The target is an immunity protein 35 domain-containing protein from Mycobacteriaceae, possibly just one domain of it. The site spans helices, strands and loops, mixing aromatic and proline surfaces with polar and charged side chains. The binder is a 63-residue, three-helix minibinder. Every structure and binding effect here is a model prediction, not an experimental finding.

Target sequence: MTDPADFERLSRNWIHWSEVAGLTEVSVSTDCADCAILFSSSDSSVHLRHDGDWWVVDTVNDRRQRANDTARFSSYELAEKYLVFIWGSAARSVQRAPLPGPALYQLGFSPDVEALPISEGVYELRSAEGRAVLPEPYATIVSRLIGKPLDEIEEILRAG

Starting binder: MSEEEAREEALEEIFKLAQFYAKRYYGGKKFKSPEEAFEFFKKTMEDFEMFAGIFEALLEKRR

Modelled complex:
Amino acid sequence: MTDPADFERLSRNWIHWSEVAGLTEVSVSTDCADCAILFSSSDSSVHLRHDGDWWVVDTVNDRRQRANDTARFSSYELAEKYLVFIWGSAARSVQRAPLPGPALYQLGFSPDVEALPISEGVYELRSAEGRAVLPEPYATIVSRLIGKPLDEIEEILRAG
Amino acid sequence: MSEEEAREEALEEIFKLAQFYAKRYYGGKKFKSPEEAFEFFKKTMEDFEMFAGIFEALLEKRR
Repeated sequence: MTDPADFERLSRNWIHWSEVAGLTEVSVSTDCADCAILFSSSDSSVHLRHDGDWWVVDTVNDRRQRANDTARFSSYELAEKYLVFIWGSAARSVQRAPLPGPALYQLGFSPDVEALPISEGVYELRSAEGRAVLPEPYATIVSRLIGKPLDEIEEILRAG
Repeated sequence: MSEEEAREEALEEIFKLAQFYAKRYYGGKKFKSPEEAFEFFKKTMEDFEMFAGIFEALLEKRR
């Protein structure tokens, strides 16, 4: 771990978007044997782990099915942007508000980002801000987010 | 392109995404139709609404 990650902002976003989504049993814990921090609710959990130089996202759905390595980011900041976007989008879905993801997907890969296919359906994104590895449709979506400050991502999620 | 053709192409792309996710993350389940794949995602993927939104975006792109 290159720096004790300050999970405060990410945790506040998890709690906030969970409240907007009406989720129950919402918790945040660093007492996690296989991750740096665990974000949980009655419906699902996100396990954020630091594995070598990568921040890796694993998820568990409401049927207790685990999906490992759903996304990787070369920095905590990038992982934070992704998770905040995902949680805010889910909350907007529950509120029946328009989702920002599909619109970003429709734009295609950002011209400011190099998108390298590394296996079927999976891309490595390379930008001035760092690197990410994840499958479509999130590869395209994240290419449009990676260059935005977190404040702007939060504003997209609050705006109509 | 006709509305029906645009719909078929959009369904094909979503089906490929569903098949990819099932293979990579959910034990390799294979689907016989796009409808079967959507039912799997409704029961398995928490962000099903994101995928539904992608379907609509793909359909509009092809019109």

Each step makes substitutions in the current lead, the best binder so far, and is compared with it. Residues belong to the binder unless identified as the target's.

## Step 1: Positions 25 and 60

Problem: What do Y25->W in helix 1 and E60->K in helix 3 do?

Solution: Predicted affinity is about the same, so the starting binder stays the lead. Like tyrosine, W25 rests against target A67 and T70. It adds target P135, which Y21 gives up, and its hydrogen bond moves from the target's D69 backbone to N68. K60 loses a marginal contact with target Q106.

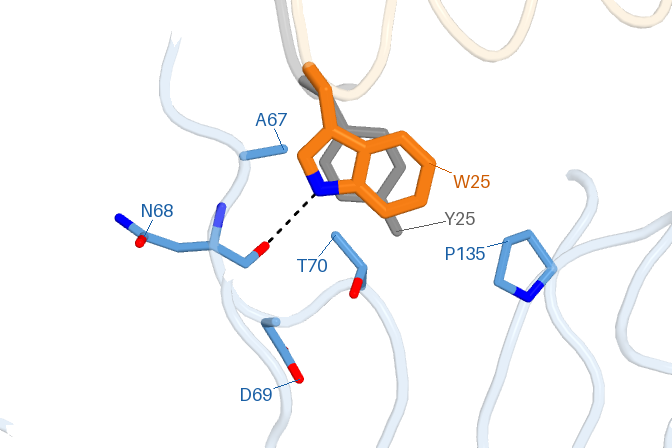
Y25->W beside target A67, N68, T70 and P135, with the old side chain gray, the new one orange and target residues blue. Each close-up shows one of several predicted models, with close polar atoms joined by dashes; the description keeps to bonds found in a majority of the models.

## Step 2: Positions 53 and 61

Problem: How does helix 3 take G53->F with K61->Y?

Solution: The design ranks worse. G53 and K61 only graze target P102 and Q106, respectively, and the variant cannot be placed reliably. A ring may not fit where glycine sat, but neither substitution is isolated.

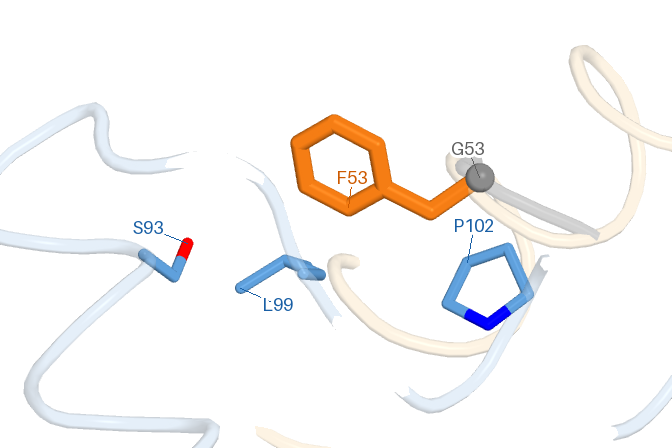
G53->F near target S93, L99 and P102.

## Step 3: Positions 44 and 49

Problem: What follows from T44->A, in the loop before helix 3, and E49->Q, within that helix?

Solution: The predicted effect is negative. In the lead, T44 brushes target N61 and Q65, while E49 lies against target S93. The pair removes a hydroxyl and a charge, but the modelled complex is too uncertain to show which matters.

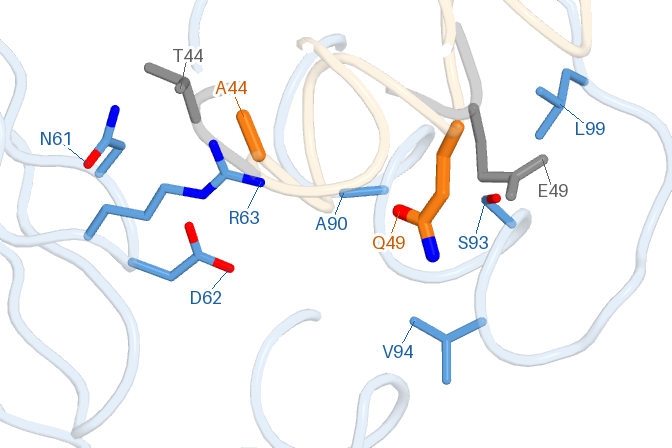
T44->A and E49->Q near target N61, D62, R63 and S93.

## Step 4: Position 45

Problem: What happens with M45->P at the start of helix 3?

Solution: Predicted affinity increases, and this becomes the current lead. M45 has no lasting target contact, and proline only skims target S93. However, the binder shifts: L17 meets target Y105 and R24 hydrogen-bonds to the target's D69 and T70 backbone, while F20 and Y21 leave target P135. Proline suits a helix's first turn, so it may act through backbone shape.

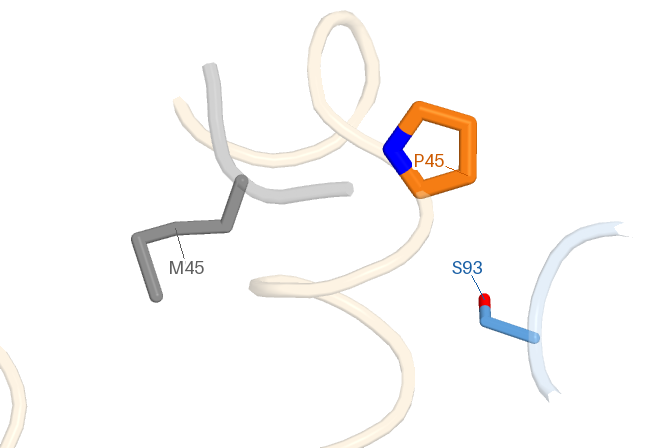
M45->P near target S93, with the old binder laid onto the new placement.

## Step 5: Positions 25 and 44

Problem: How do Y25->F and T44->S fare together?

Solution: The modelled interaction gets much stronger, and both are carried forward. F25 gives up tyrosine's hydrogen bond to target Y82, keeps its backbone bond to target N61, and adds the target's Y138 to its contacts with T70 and P135. S44 hydrogen-bonds to target D62 as well as threonine's partner, R63. A nonpolar ring and a smaller hydroxyl residue may each fit better, but the credit cannot be divided.

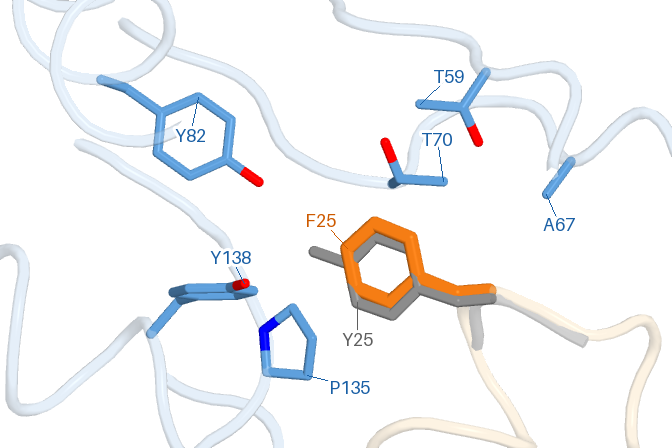
Y25->F among target T70, Y82, P135 and Y138.

## Step 6: Position 40

Problem: What is the effect of F40->W in helix 2?

Solution: Predicted affinity is much lower. F40 lies against target R63 and bonds to it through its own backbone, whereas W40 only grazes target R63 and Q65. The binder shifts, and R24 loses target D69, T70 and P135. The larger ring probably fits poorly, despite a new salt bridge between K23 and target E120.

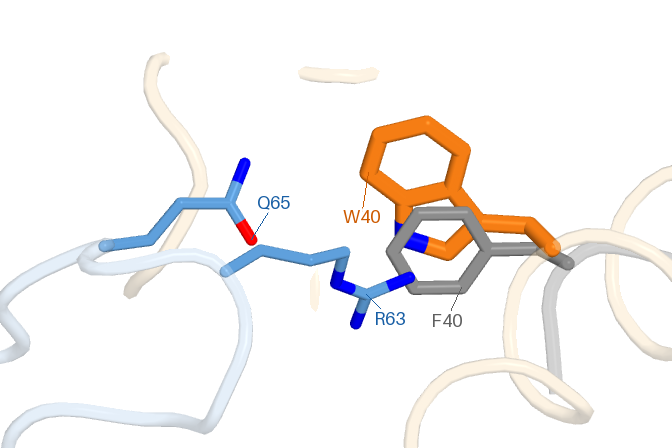
F40->W beside target R63 and Q65.

## Step 7: Position 43

Problem: Does the charge reversal K43->E in helix 2 matter?

Solution: Predicted affinity hardly changes, and the lead keeps K43. Both side chains sit at the fringe of target D62 and R63, apparently too loosely engaged for charge to count.

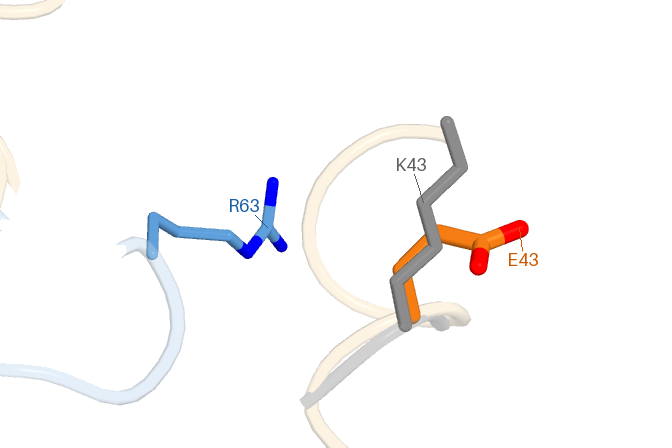
K43->E near target R63.

## Step 8: Positions 24, 27, 58 and 61

Problem: What comes of R24->I in helix 1, G27->A in the next loop, and L58->A and K61->M in helix 3?

Solution: The design ranks about the same and is not kept. I24 still covers target T70 and P135 but lacks arginine's bond to the target's D69 backbone. A27 settles against target Q65, A58 remains peripheral, and M61 preserves contact with target Q106. E13 loses its hydrogen bond to target Y105. Gains and losses may cancel.

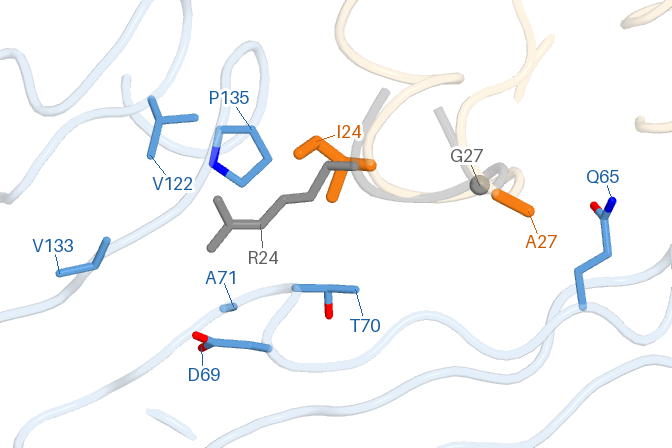
R24->I and G27->A near target Q65, D69, T70 and P135.

## Step 9: Positions 40 and 49

Problem: What do F40->Y and E49->S do as a pair?

Solution: The modelled interaction gets weaker. Y40 retains phenylalanine's contacts with target R63, and S49, like glutamate, only brushes target S93 and L99. The losses lie nearby: Y26 no longer hydrogen-bonds to target D62, nor S44 to target D62 and R63. Either substitution could be disturbing this network.

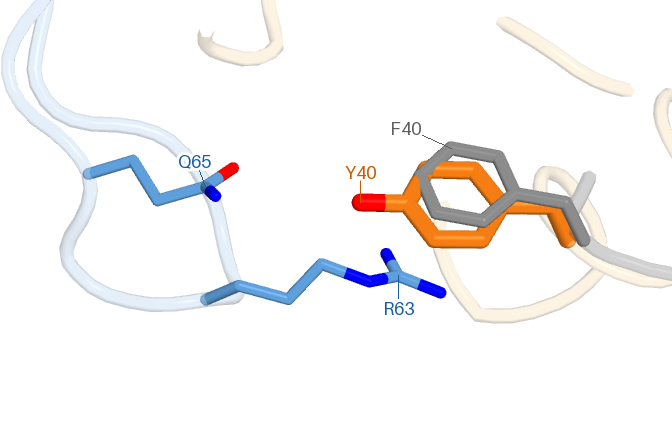
F40->Y beside target R63 and Q65.

## Step 10: Position 54

Problem: How does the binder respond to I54->V in helix 3?

Solution: Predicted affinity decreases sharply. I54 fits against target P102, Y105 and P137; valine, one carbon smaller, misses P102. E13 and L17 also let go of target Y105. Isoleucine's extra reach seems to help seat both helices on this nonpolar patch.

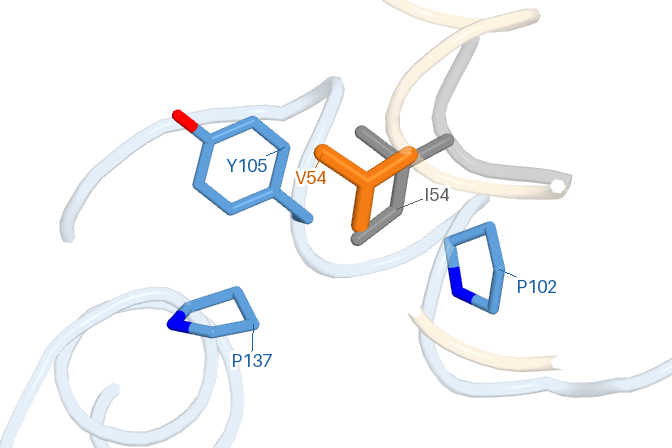
I54->V among target P102, Y105 and P137.

## Step 11: Position 49

Problem: What happens when E49->D shortens this acidic side chain?

Solution: Predicted affinity is higher, so D49 joins the current lead. Glutamate only skims target S93 and L99, while aspartate sits against S93 and hydrogen-bonds to it. The shorter chain probably positions its carboxylate better.

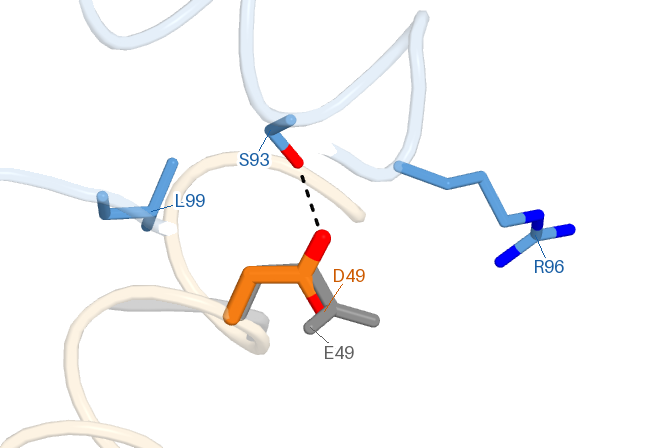
E49->D near target S93, R96 and L99.

## Step 12: Position 13

Problem: What does E13->K do in helix 1?

Solution: The design ranks far worse. E13 rests against target Y105 and hydrogen-bonds to it, whereas lysine finds no stable partner. The binder moves, and L17 loses target P137. Lysine cannot accept a bond from the tyrosine hydroxyl, which may contribute, although that bond disappears in step 8 without a net cost.

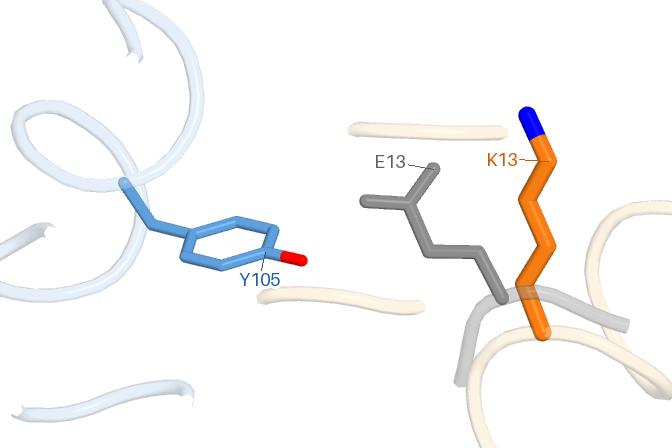
E13->K beside target Y105.

## Step 13: Position 17

Problem: What is the result of L17->Y in helix 1?

Solution: The predicted effect is strongly negative. Leucine touches target Y105, E136 and P137. Tyrosine gains a hydrogen bond to target Y105 but loses P137, and F25 separates from target Y138. The new bond apparently cannot repay the disrupted packing.

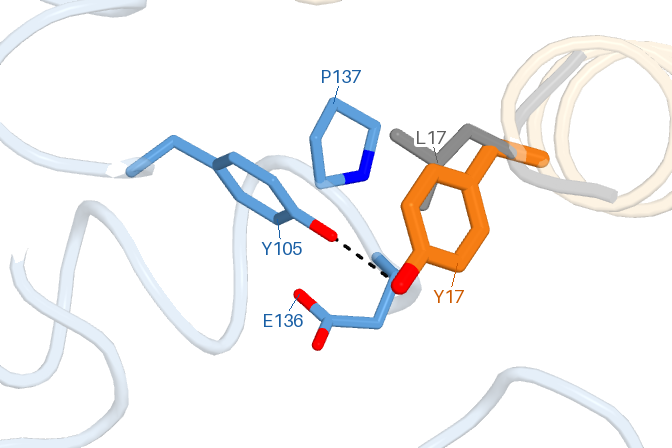
L17->Y among target Y105, E136 and P137.

## Step 14: Position 17 again

Problem: How does the smaller side chain of L17->A compare with the lead?

Solution: Here too, predicted affinity is much lower. Alanine reaches only target E136. The binder shifts, I14 takes over target Y105 and P137, and E13 loses its hold on that tyrosine. Together with step 13, this suggests position 17 needs a medium-sized nonpolar side chain.

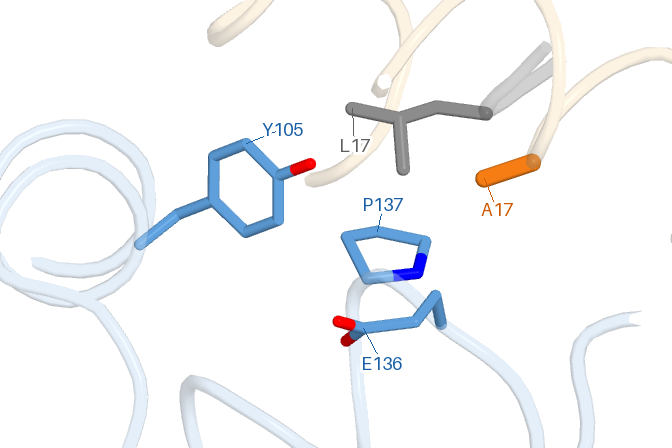
L17->A among target Y105, E136 and P137.

## Step 15: Position 26

Problem: What follows from Y26->S in the loop after helix 1?

Solution: The modelled interaction becomes far weaker. Y26 lies against target N61 and R63 and hydrogen-bonds to target D62; serine keeps none of this. The backbone bonds from F25 and F40 to that stretch vanish too. A hydroxyl seems insufficient without the ring's reach and surface.

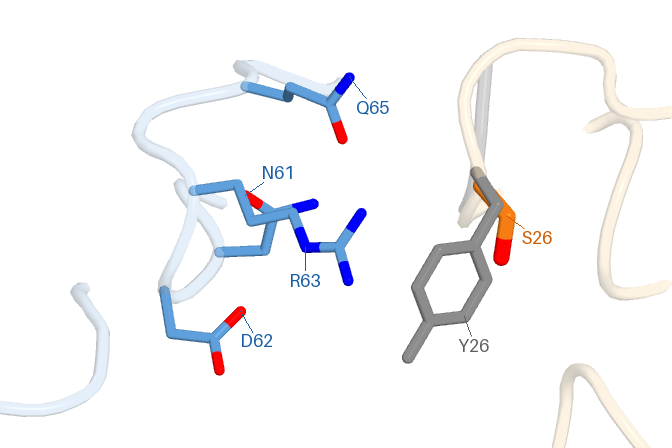
Y26->S near target N61, D62 and R63.

## Step 16: Position 25

Problem: What does F25->D do at the end of helix 1?

Solution: Predicted affinity drops steeply. The backbone bond to target N61 survives, but packing against target T70, P135 and Y138 is gone. A small, charged side chain is probably a poor match for a surface that accommodates aromatic rings.

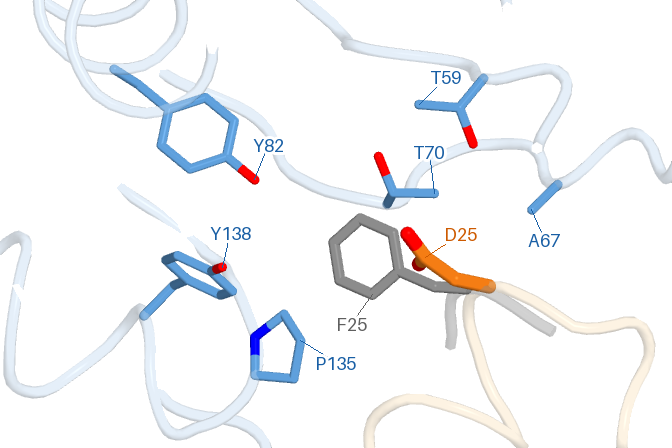
F25->D among target T70, P135 and Y138.

## Step 17: Positions 17, 21, 40 and 58

Problem: How do L17->Y, Y21->T, F40->I and L58->I fare across the three helices?

Solution: The combination ranks far worse. Y17 again trades target P137 for a hydrogen bond to target Y105. T21 loses target Y138 and I40 loses target R63, while I58 packs more closely on target Y105. L17->Y is very costly alone, so the others cannot be judged individually.

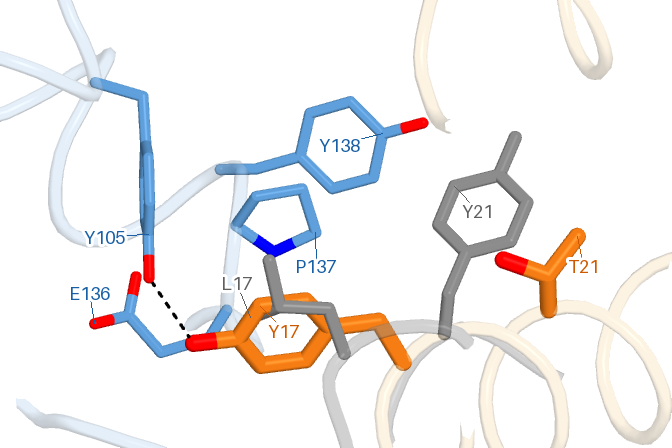
L17->Y and Y21->T near target Y105, E136, P137 and Y138.

## Step 18: Positions 17, 24, 43 and 50

Problem: What comes of combining L17->V, R24->T, K43->R and M50->L?

Solution: Predicted affinity increases, and all four enter the lead. V17 loses target E136 but, unlike tyrosine or alanine, holds both target Y105 and P137. T24 keeps target T70 and P135 without the bond to target D69. R43 lies against target R63 despite their like charges. L50 swaps target P137 for P102 while retaining Y138. The contacts do not single out a cause.

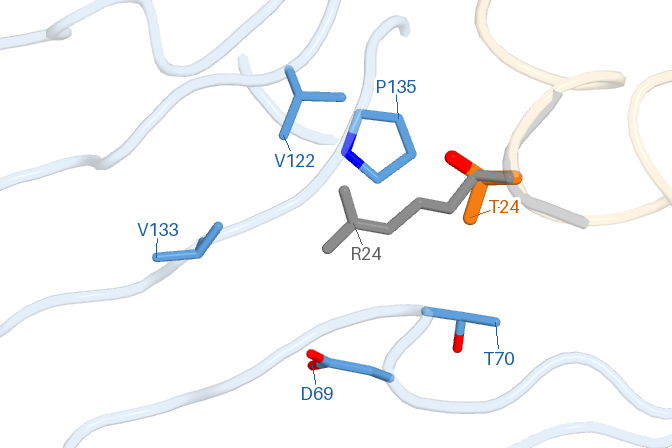
R24->T near target D69, T70 and P135.

## What the target wants

The step 18 design is the overall best, with much higher predicted affinity than the start and a confidently modelled interface. It carries L17->V, R24->T, Y25->F, K43->R, T44->S, M45->P, E49->D and M50->L.

Final binder: MSEEEAREEALEEIFKVAQFYAKTFYGGKKFKSPEEAFEFFKRSPEDFDLFAGIFEALLEKRR

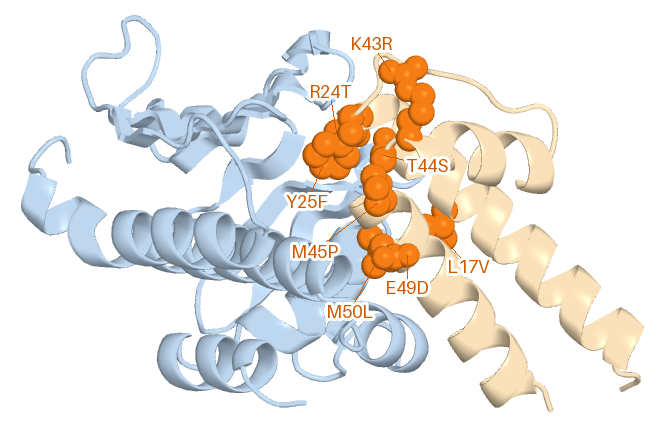
The final complex, with the target pale blue, the binder pale orange and side chains that differ from the start as orange spheres.

The predictions favor close nonpolar packing on the target's P102, Y105, P137 and Y138. That means isoleucine at binder position 54, leucine or valine at 17, and phenylalanine at 25, which also covers target T70 and P135. Y21 and L50 add to this surface, though neither is tested alone.

Around target N61, D62 and R63, they favor Y26 and F40, with the small, hydrogen-bonding S44 alongside. Proline is preferred at the start of helix 3, glutamate at 13 facing target Y105, and aspartate at 49, which bonds to target S93 and, in the final model, forms a salt bridge with target R96. Positions 24 and 43 appear more tolerant.

The predictions argue against shrinking 26 or 54, alanine or tyrosine at 17, tryptophan at 40, lysine at 13 and aspartate at 25. On this target, they favor keeping the packing intact over adding a hydrogen bond at its expense.